# Shaping a minibinder to a bacterial nucleotidyl transferase domain

The starting design is a 75-residue minibinder that lies against the C-terminal stretch of its target, a bacterial polymerase nucleotidyl transferase domain-containing protein.

Target sequence: MTADLTPAWRALLDRVVAEYRATLGSDLVALACFGSVARGEARPDSDLDLYAVTRDRVSVFFDARLDRLRRLRESAEYQRLAAEGYRPEPMPIFHTVEDLRSHPWILLDIAHHGVVLFDPDGVLAMELEAVRQRLRQLGSRRIERPDGTWYWDLKPDWRPGETIEL

Starting design: MKITATEVDDPALIAELLRRAAENRDDAIYLKLGGEPDDEPATIWEADDDTYIGIRRLSDGRFFAYTVEALGLRR

Modelled complex:
Amino acid sequence: MTADLTPAWRALLDRVVAEYRATLGSDLVALACFGSVARGEARPDSDLDLYAVTRDRVSVFFDARLDRLRRLRESAEYQRLAAEGYRPEPMPIFHTVEDLRSHPWILLDIAHHGVVLFDPDGVLAMELEAVRQRLRQLGSRRIERPDGTWYWDLKPDWRPGETIEL
Amino acid sequence: MKITATEVDDPALIAELLRRAAENRDDAIYLKLGGEPDDEPATIWEADDDTYIGIRRLSDGRFFAYTVEALGLRR
Repeated sequence: MTADLTPAWRALLDRVVAEYRATLGSDLVALACFGSVARGEARPDSDLDLYAVTRDRVSVFFDARLDRLRRLRESAEYQRLAAEGYRPEPMPIFHTVEDLRSHPWILLDIAHHGVVLFDPDGVLAMELEAVRQRLRQLGSRRIERPDGTWYWDLKPDWRPGETIEL
Repeated sequence: MKITATEVDDPALIAELLRRAAENRDDAIYLKLGGEPDDEPATIWEADDDTYIGIRRLSDGRFFAYTVEALGLRR
């Protein structure tokens, strides 16, 4: 059970996994959700932020992306949330396994609050744990603001001249 | 990824970075490297493909320009 997801949101995410697997096949290495949906804080105007790891670089034009979007919008799972006033527009980021291993900035959000949806070989989980370990080594702190937003102090004892690598 | 921060004191550069930070606020990421707990973070935005820059004002009036290298990470 992923934290704070209602049955309706989990059903939608299961449908998303099914659609991504159907259209990407074995090229899909992993899939995760991040952002407000993953945090259980979705609003009616919230997008559905997705992080997909693939073996080959994906062209978002003329790929099956439009077909996935159409089938999702027509699904019972999407329509259930639409009846509650939500419009969870999929906003995927596609990274190759090589991209993932360079530890892009998005991994901080995913490591902290992301929901891993599909990762049968543990490829995404391994890199997320490496990022978590590095954050611990640096003494990184996640700082919440009074308005509910947050940011990271990556190295509280940082001194000018130090370069930070994650 | 790799993050550096360098003090800047050129008023024209500071003004330019602050303007760009305001223009990109809705798509920015926020982080800081040290300083006081209640100092504001750097506002960091995408300048070019996979190139991220930002600016941070410290409570003592100093400014730091940030660079985040995300080597080969985008599309």

All structures and binding effects described here are computed predictions, not measurements.

The binder attaches largely by pairing backbones. In its first strand, I3 hydrogen-bonds to target I164, while the preceding M1 bonds to target S102, H103 and L166. In its second strand, K32 pairs with target W152 and L154, and the nearby G34 bonds to target D153 and K155.

Nonpolar side chains fill in around these links. Binder M1, I29 and L31 meet target W105, while binder A5, L33 and F64 gather around target W158. Binder Y30 and P41 rest against target Y151, and L73 in the binder's tail reaches target D99 and P104.

Each mutant is built on the best design so far, called the working design, and is compared with it.

## The margins of the paired strands

G34R, applied to the starting design, yields a looser predicted binder. The glycine, in the loop after the second strand, uses its backbone to hydrogen-bond to target D153 and K155. Arginine loses these bonds and only grazes the surrounding residues. Glycine permits close approaches and backbone angles that other residues do not, which may be what this loop needs.

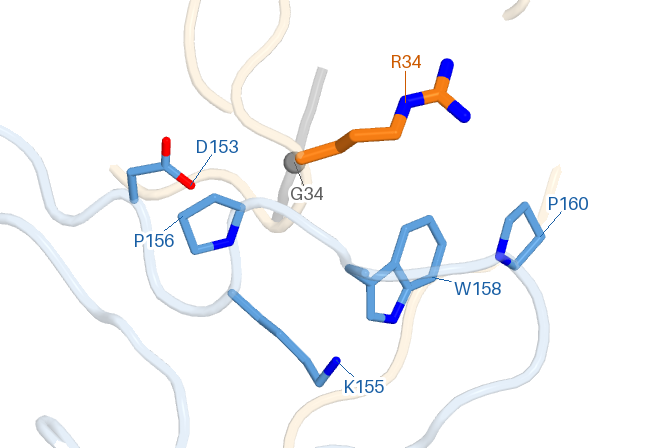
G34R beside target D153, K155, P156, W158 and P160, with the old residue gray, the new side chain orange and the target's residues blue. These views use one predicted model apiece and draw its polar contacts as dashes; the discussion ignores those that don't recur across predictions.

The E40Y mutant is predicted to be about indistinguishable from the working design. The loop glutamate makes only glancing contact with target R145, and tyrosine finds no lasting partner. Binder P41 also slips off R145, at no evident cost, and the substitution is not kept.

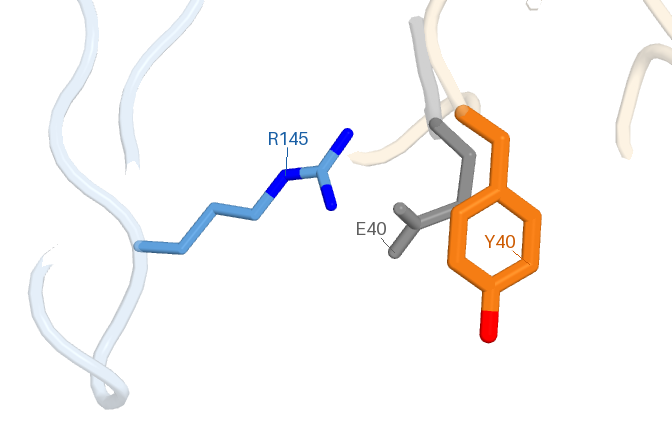
E40Y near target R145.

In the K2L mutant, the modelled interaction with the target is preserved. Leucine lies against target T163 and E165 just as lysine does. This first-strand position seems to use the hydrocarbon part of its side chain more than the charge. With nothing gained, lysine stays.

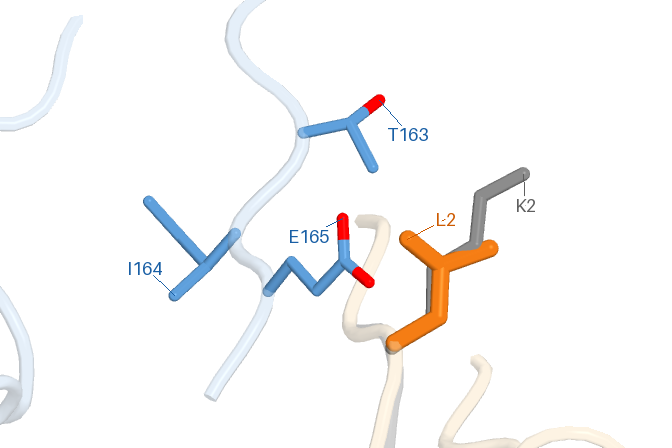
K2L alongside target T163, I164 and E165.

## The second strand, between target Y151 and W105

Y30V/E40D/P41F yields a much looser predicted binder. The tyrosine ring at binder position 30 rests on target Y151, which the shorter valine hardly reaches. In the nearby loop, aspartate loses the glutamate's faint contact with target R145, while phenylalanine keeps both of proline's partners, R145 and Y151. Reshaping this cluster may spoil its fit, but the loss cannot be assigned to any one substitution.

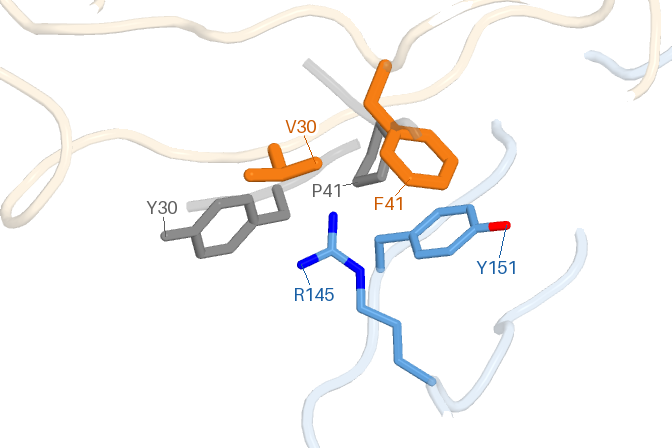
Y30V and P41F with target R145 and Y151.

I29M/L31Y/G35A is expected to bind far more loosely than the working design. Binder I29 and L31 both lean on target W105, and L31 also meets target L154. Methionine at 29 only brushes W105, and tyrosine at 31 holds no consistent contact. Alanine at loop position 35 trades a light touch on target P156 for one on D153. The thinner nonpolar contact along the strand is a plausible cause, although the three changes are not separated.

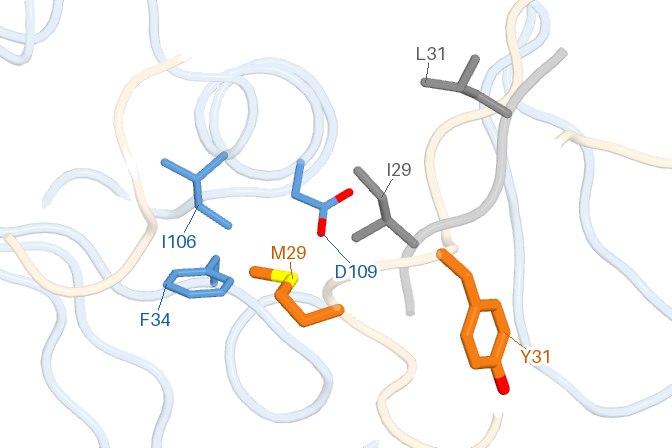
L31Y and I29M with target F34, I106 and D109, the old binder laid onto the new pose.

In the L31M mutant, the predicted interaction is strengthened. Methionine keeps the leucine's contact with target W105 but gives up L154, and binder I3 gains side-chain contact with target I164. A flexible, unbranched side chain may let the strands settle differently, though the contacts alone do not clearly explain the gain. L31M becomes the working design.

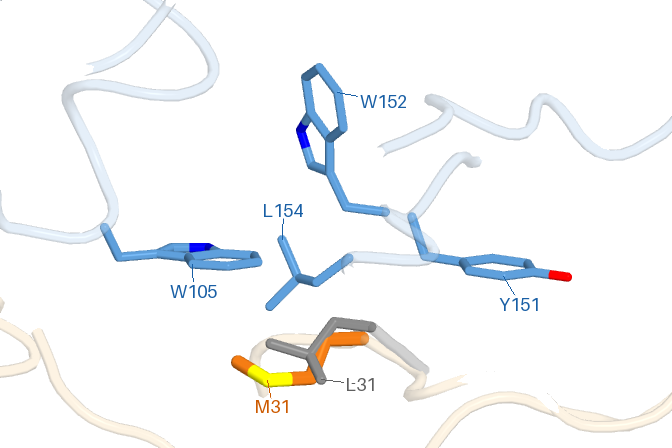
L31M among target W105, Y151, W152 and L154.

## The N-terminal segment and the region around target D153

M1F/P37F/E40Y, applied to this new working design, yields a far looser predicted binder, with no reliable placement on the target. Before the change, binder M1 fits against target W105 and L166 and makes backbone bonds to S102 and L166. Binder P37 skims target Y151, and E40 in this background forms a salt bridge with target R145.

E40Y alone was neutral earlier, which casts suspicion on the phenylalanines, but that salt bridge was absent then. A rigid ring may fit poorly in the methionine's place, though this mutant cannot establish it.

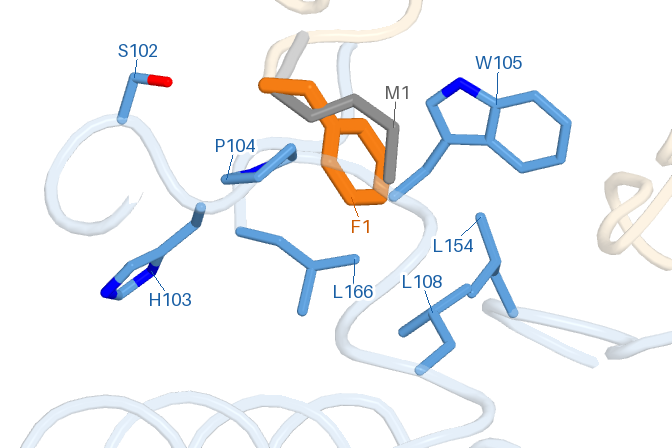
M1F amid target S102, H103, P104, W105, L108, L154 and L166.

G34K is predicted to be much looser than the working design. Like arginine, lysine loses the backbone bonds to target D153 and K155 and makes only passing contacts in return. The salt bridge from binder E40 also disappears, and gains elsewhere, including a backbone bond from binder Y30 to target W152, do not compensate. Both substitutions suggest that a long basic side chain cannot replace the glycine's close approach, even with an acidic residue nearby.

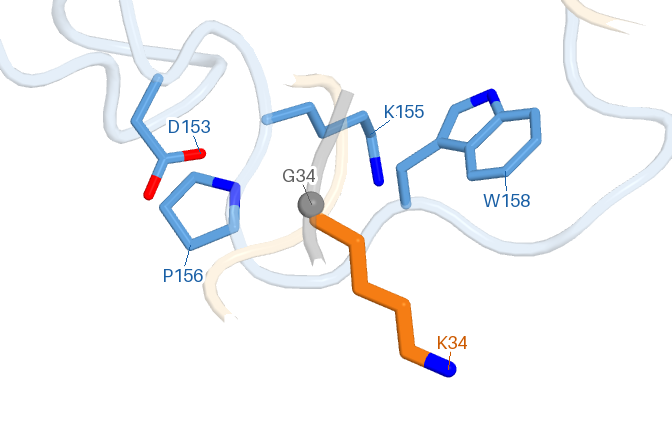
G34K next to target D153, K155, P156 and W158.

In the K32R mutant, predicted binding is essentially unchanged. Arginine retains the backbone pairing with target W152 and L154 and the contacts with Y151 and D153, and it adds a salt bridge to D153. Surface ion pairs compete with water and often contribute little, which may be the case here. Lysine is retained.

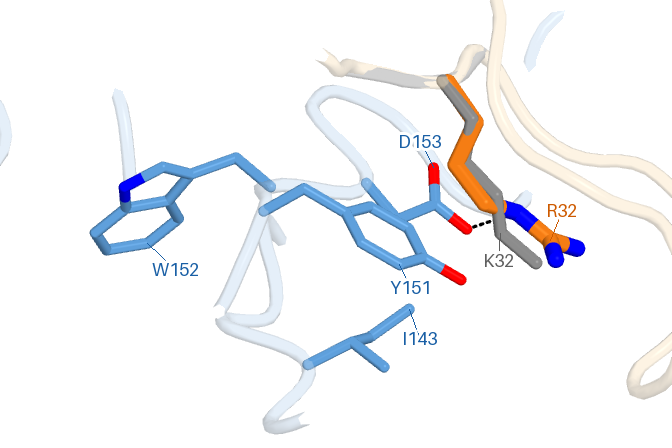
K32R with target I143, Y151, W152 and D153.

I3N yields a far looser predicted binder, for which no dependable bound arrangement emerges. In the working design, the isoleucine nestles against target L154 and I164 while its backbone pairs with I164. Asparagine brings a polar amide to these nonpolar neighbours and is also a poorer strand former. Either property could undermine the first strand's attachment.

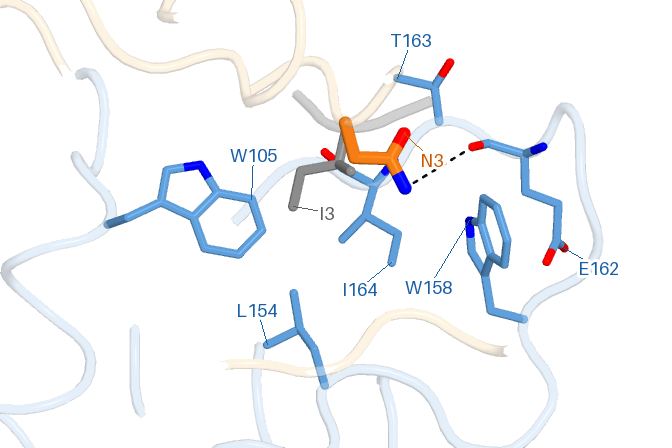
I3N surrounded by target W105, L154, W158, E162, T163 and I164.

## The binder's tail and the surfaces near target W105 and W158

R75Q is expected to bind about as well as the working design. The binder's terminal arginine forms a salt bridge with target D99 but also sits close to the positively charged target R57. Glutamine removes both the attraction and the repulsion, and only grazes target R57, I93 and F94. The two effects may cancel, and arginine stays.

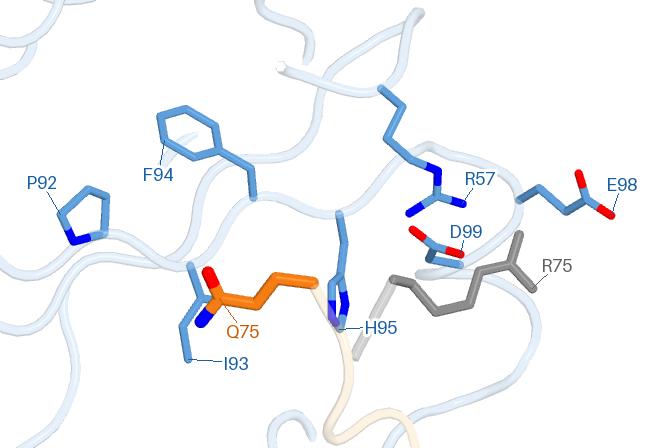
R75Q near target R57, I93, F94, H95 and D99.

In the M31L/K32A/F64L mutant, the modelled interaction is preserved. Leucine at 31 loses the methionine's contact with target W105, and leucine at 64 only brushes target W158, where phenylalanine meets both W158 and P160. Alanine at 32 keeps all of lysine's partners, including the backbone bonds. Elsewhere, binder L71 gains a backbone bond to target S102, while the I3 side-chain contact with I164 and the E40 salt bridge lapse.

Together with K32R, this suggests that position 32 contributes mainly through its backbone. Offsetting effects could be hidden in the triple, however, and it is not adopted.

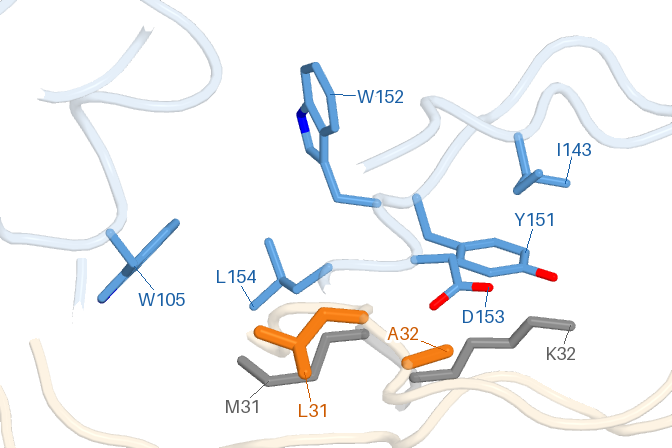
K32A and M31L with target W105, Y151, W152, D153 and L154.

A70H yields a binder predicted to be equivalent to the working design. Both alanine and histidine sit at the fringe of target S102 and P104. The larger side chain apparently finds room but nothing to grip, so alanine remains.

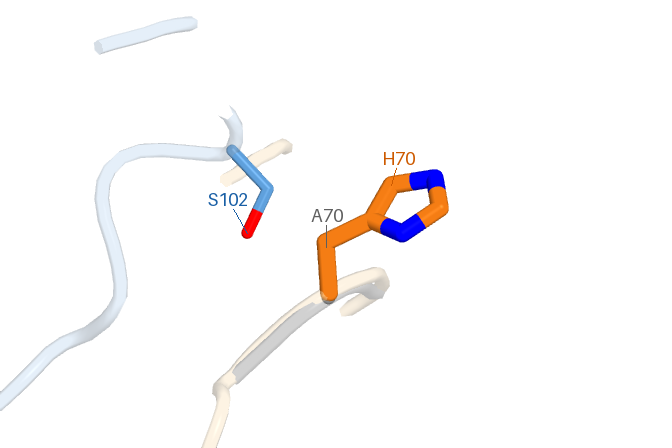
A70H beside target S102.

The I29V mutant is likewise hard to tell from the working design in predicted binding. Valine is one carbon smaller, but it is also a beta-branched residue suited to a strand, and it still reaches target W105. Isoleucine is kept.

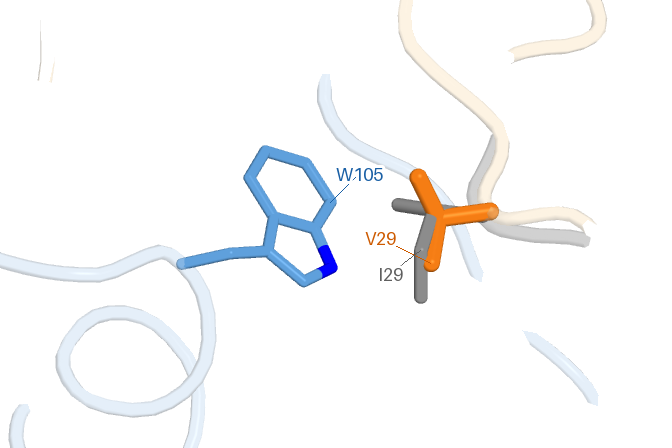
I29V against target W105.

In the L71P mutant, the predicted interaction is strengthened. The leucine in the binder's tail touches target W105 and makes a backbone bond to it. Proline gives up both and settles against target H95, D99 and P104. Binder L73 gains target I93, M31 reaches target L154, and M1 recovers a backbone bond to target H103 that was absent from the working design.

Proline restricts the backbone, so it may hold the tail on a path that suits this surface. L71P joins L31M in the working design.

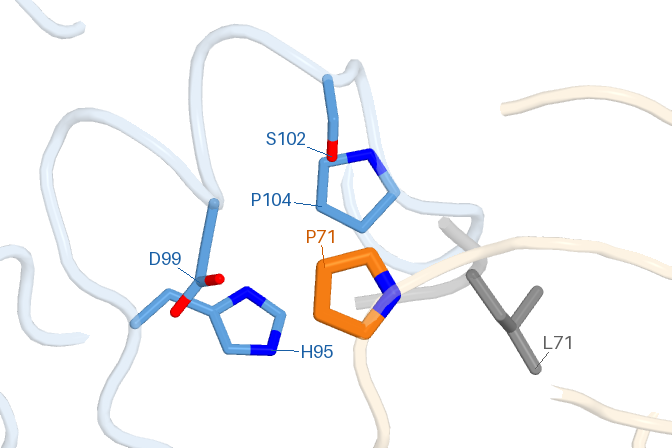
L71P with target H95, D99, S102 and P104, the old binder laid onto the new pose.

## The first and second strands together

I3L/Y30E/M31L yields a tighter predicted binder. Leucine at 3 keeps the backbone pairing with target I164 and, unlike asparagine, remains nonpolar. Leucine at 31 meets target L154, as methionine does in the working design. The clearest change is at binder position 30, where a tyrosine that by now only skims target R145, Y151 and W152 gives way to a glutamate that forms a salt bridge with R145. In the tail, binder A70 gains target P104 and L73 gains target I106.

The new charge pair is an attractive explanation, but no mutant isolates it. All three substitutions are carried forward.

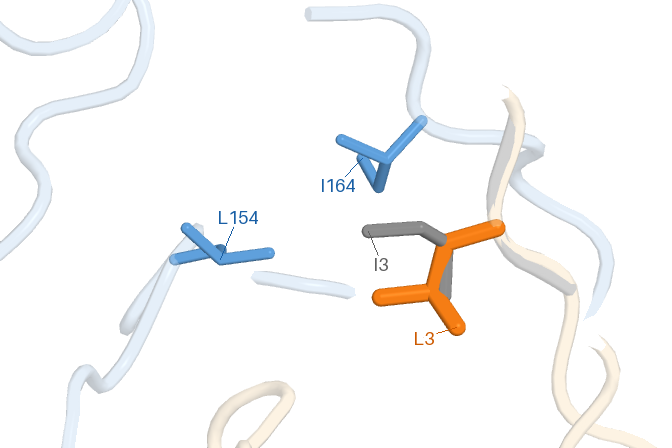
I3L beside target L154 and I164.

## The complete interface

This last mutant is the best design overall. It is predicted to bind far better than the starting design, with a confidently modelled interface. Because position 31 has returned to leucine, the net substitutions are I3L/Y30E/L71P.

Final design: MKLTATEVDDPALIAELLRRAAENRDDAIELKLGGEPDDEPATIWEADDDTYIGIRRLSDGRFFAYTVEAPGLRR

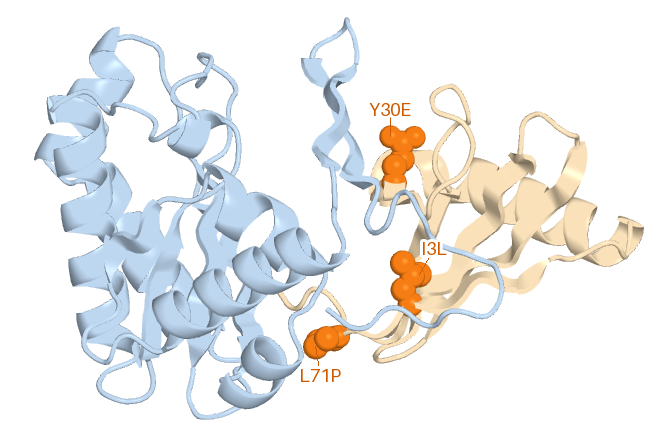
The final complex, with the target pale blue, the binder pale orange and the side chains that differ from the start shown as orange spheres.

The predictions favor a binder that pairs its backbone with two stretches of the target: binder positions 1 and 3 with target L166 and I164, and binder positions 32 and 34 with target W152 to K155. Position 3 suits a branched nonpolar side chain, isoleucine or leucine, and position 34 suits glycine. Position 31 accepts leucine or methionine, with the preference apparently depending on the rest of the design. Binder M1, I29 and Y52 cover target W105, while A5, L33 and F64 cover target W158.

Around this core, the favored design offers acidic side chains at 30 and 40 to target R145. Proline at 71 accompanies a tail that lies along target I93 to I106, with binder L73 making nonpolar contacts and R74 pairing with target D99. Positions 2, 32, 70 and 75 tolerate the replacements tried, and an added salt bridge does not by itself ensure a predicted gain.

The clearest things to avoid are a polar residue such as asparagine at 3 and a long basic residue at 34. New aromatic rings at 1, 31, 37 and 41 also merit caution, although they appear only within combinations predicted to bind much more weakly.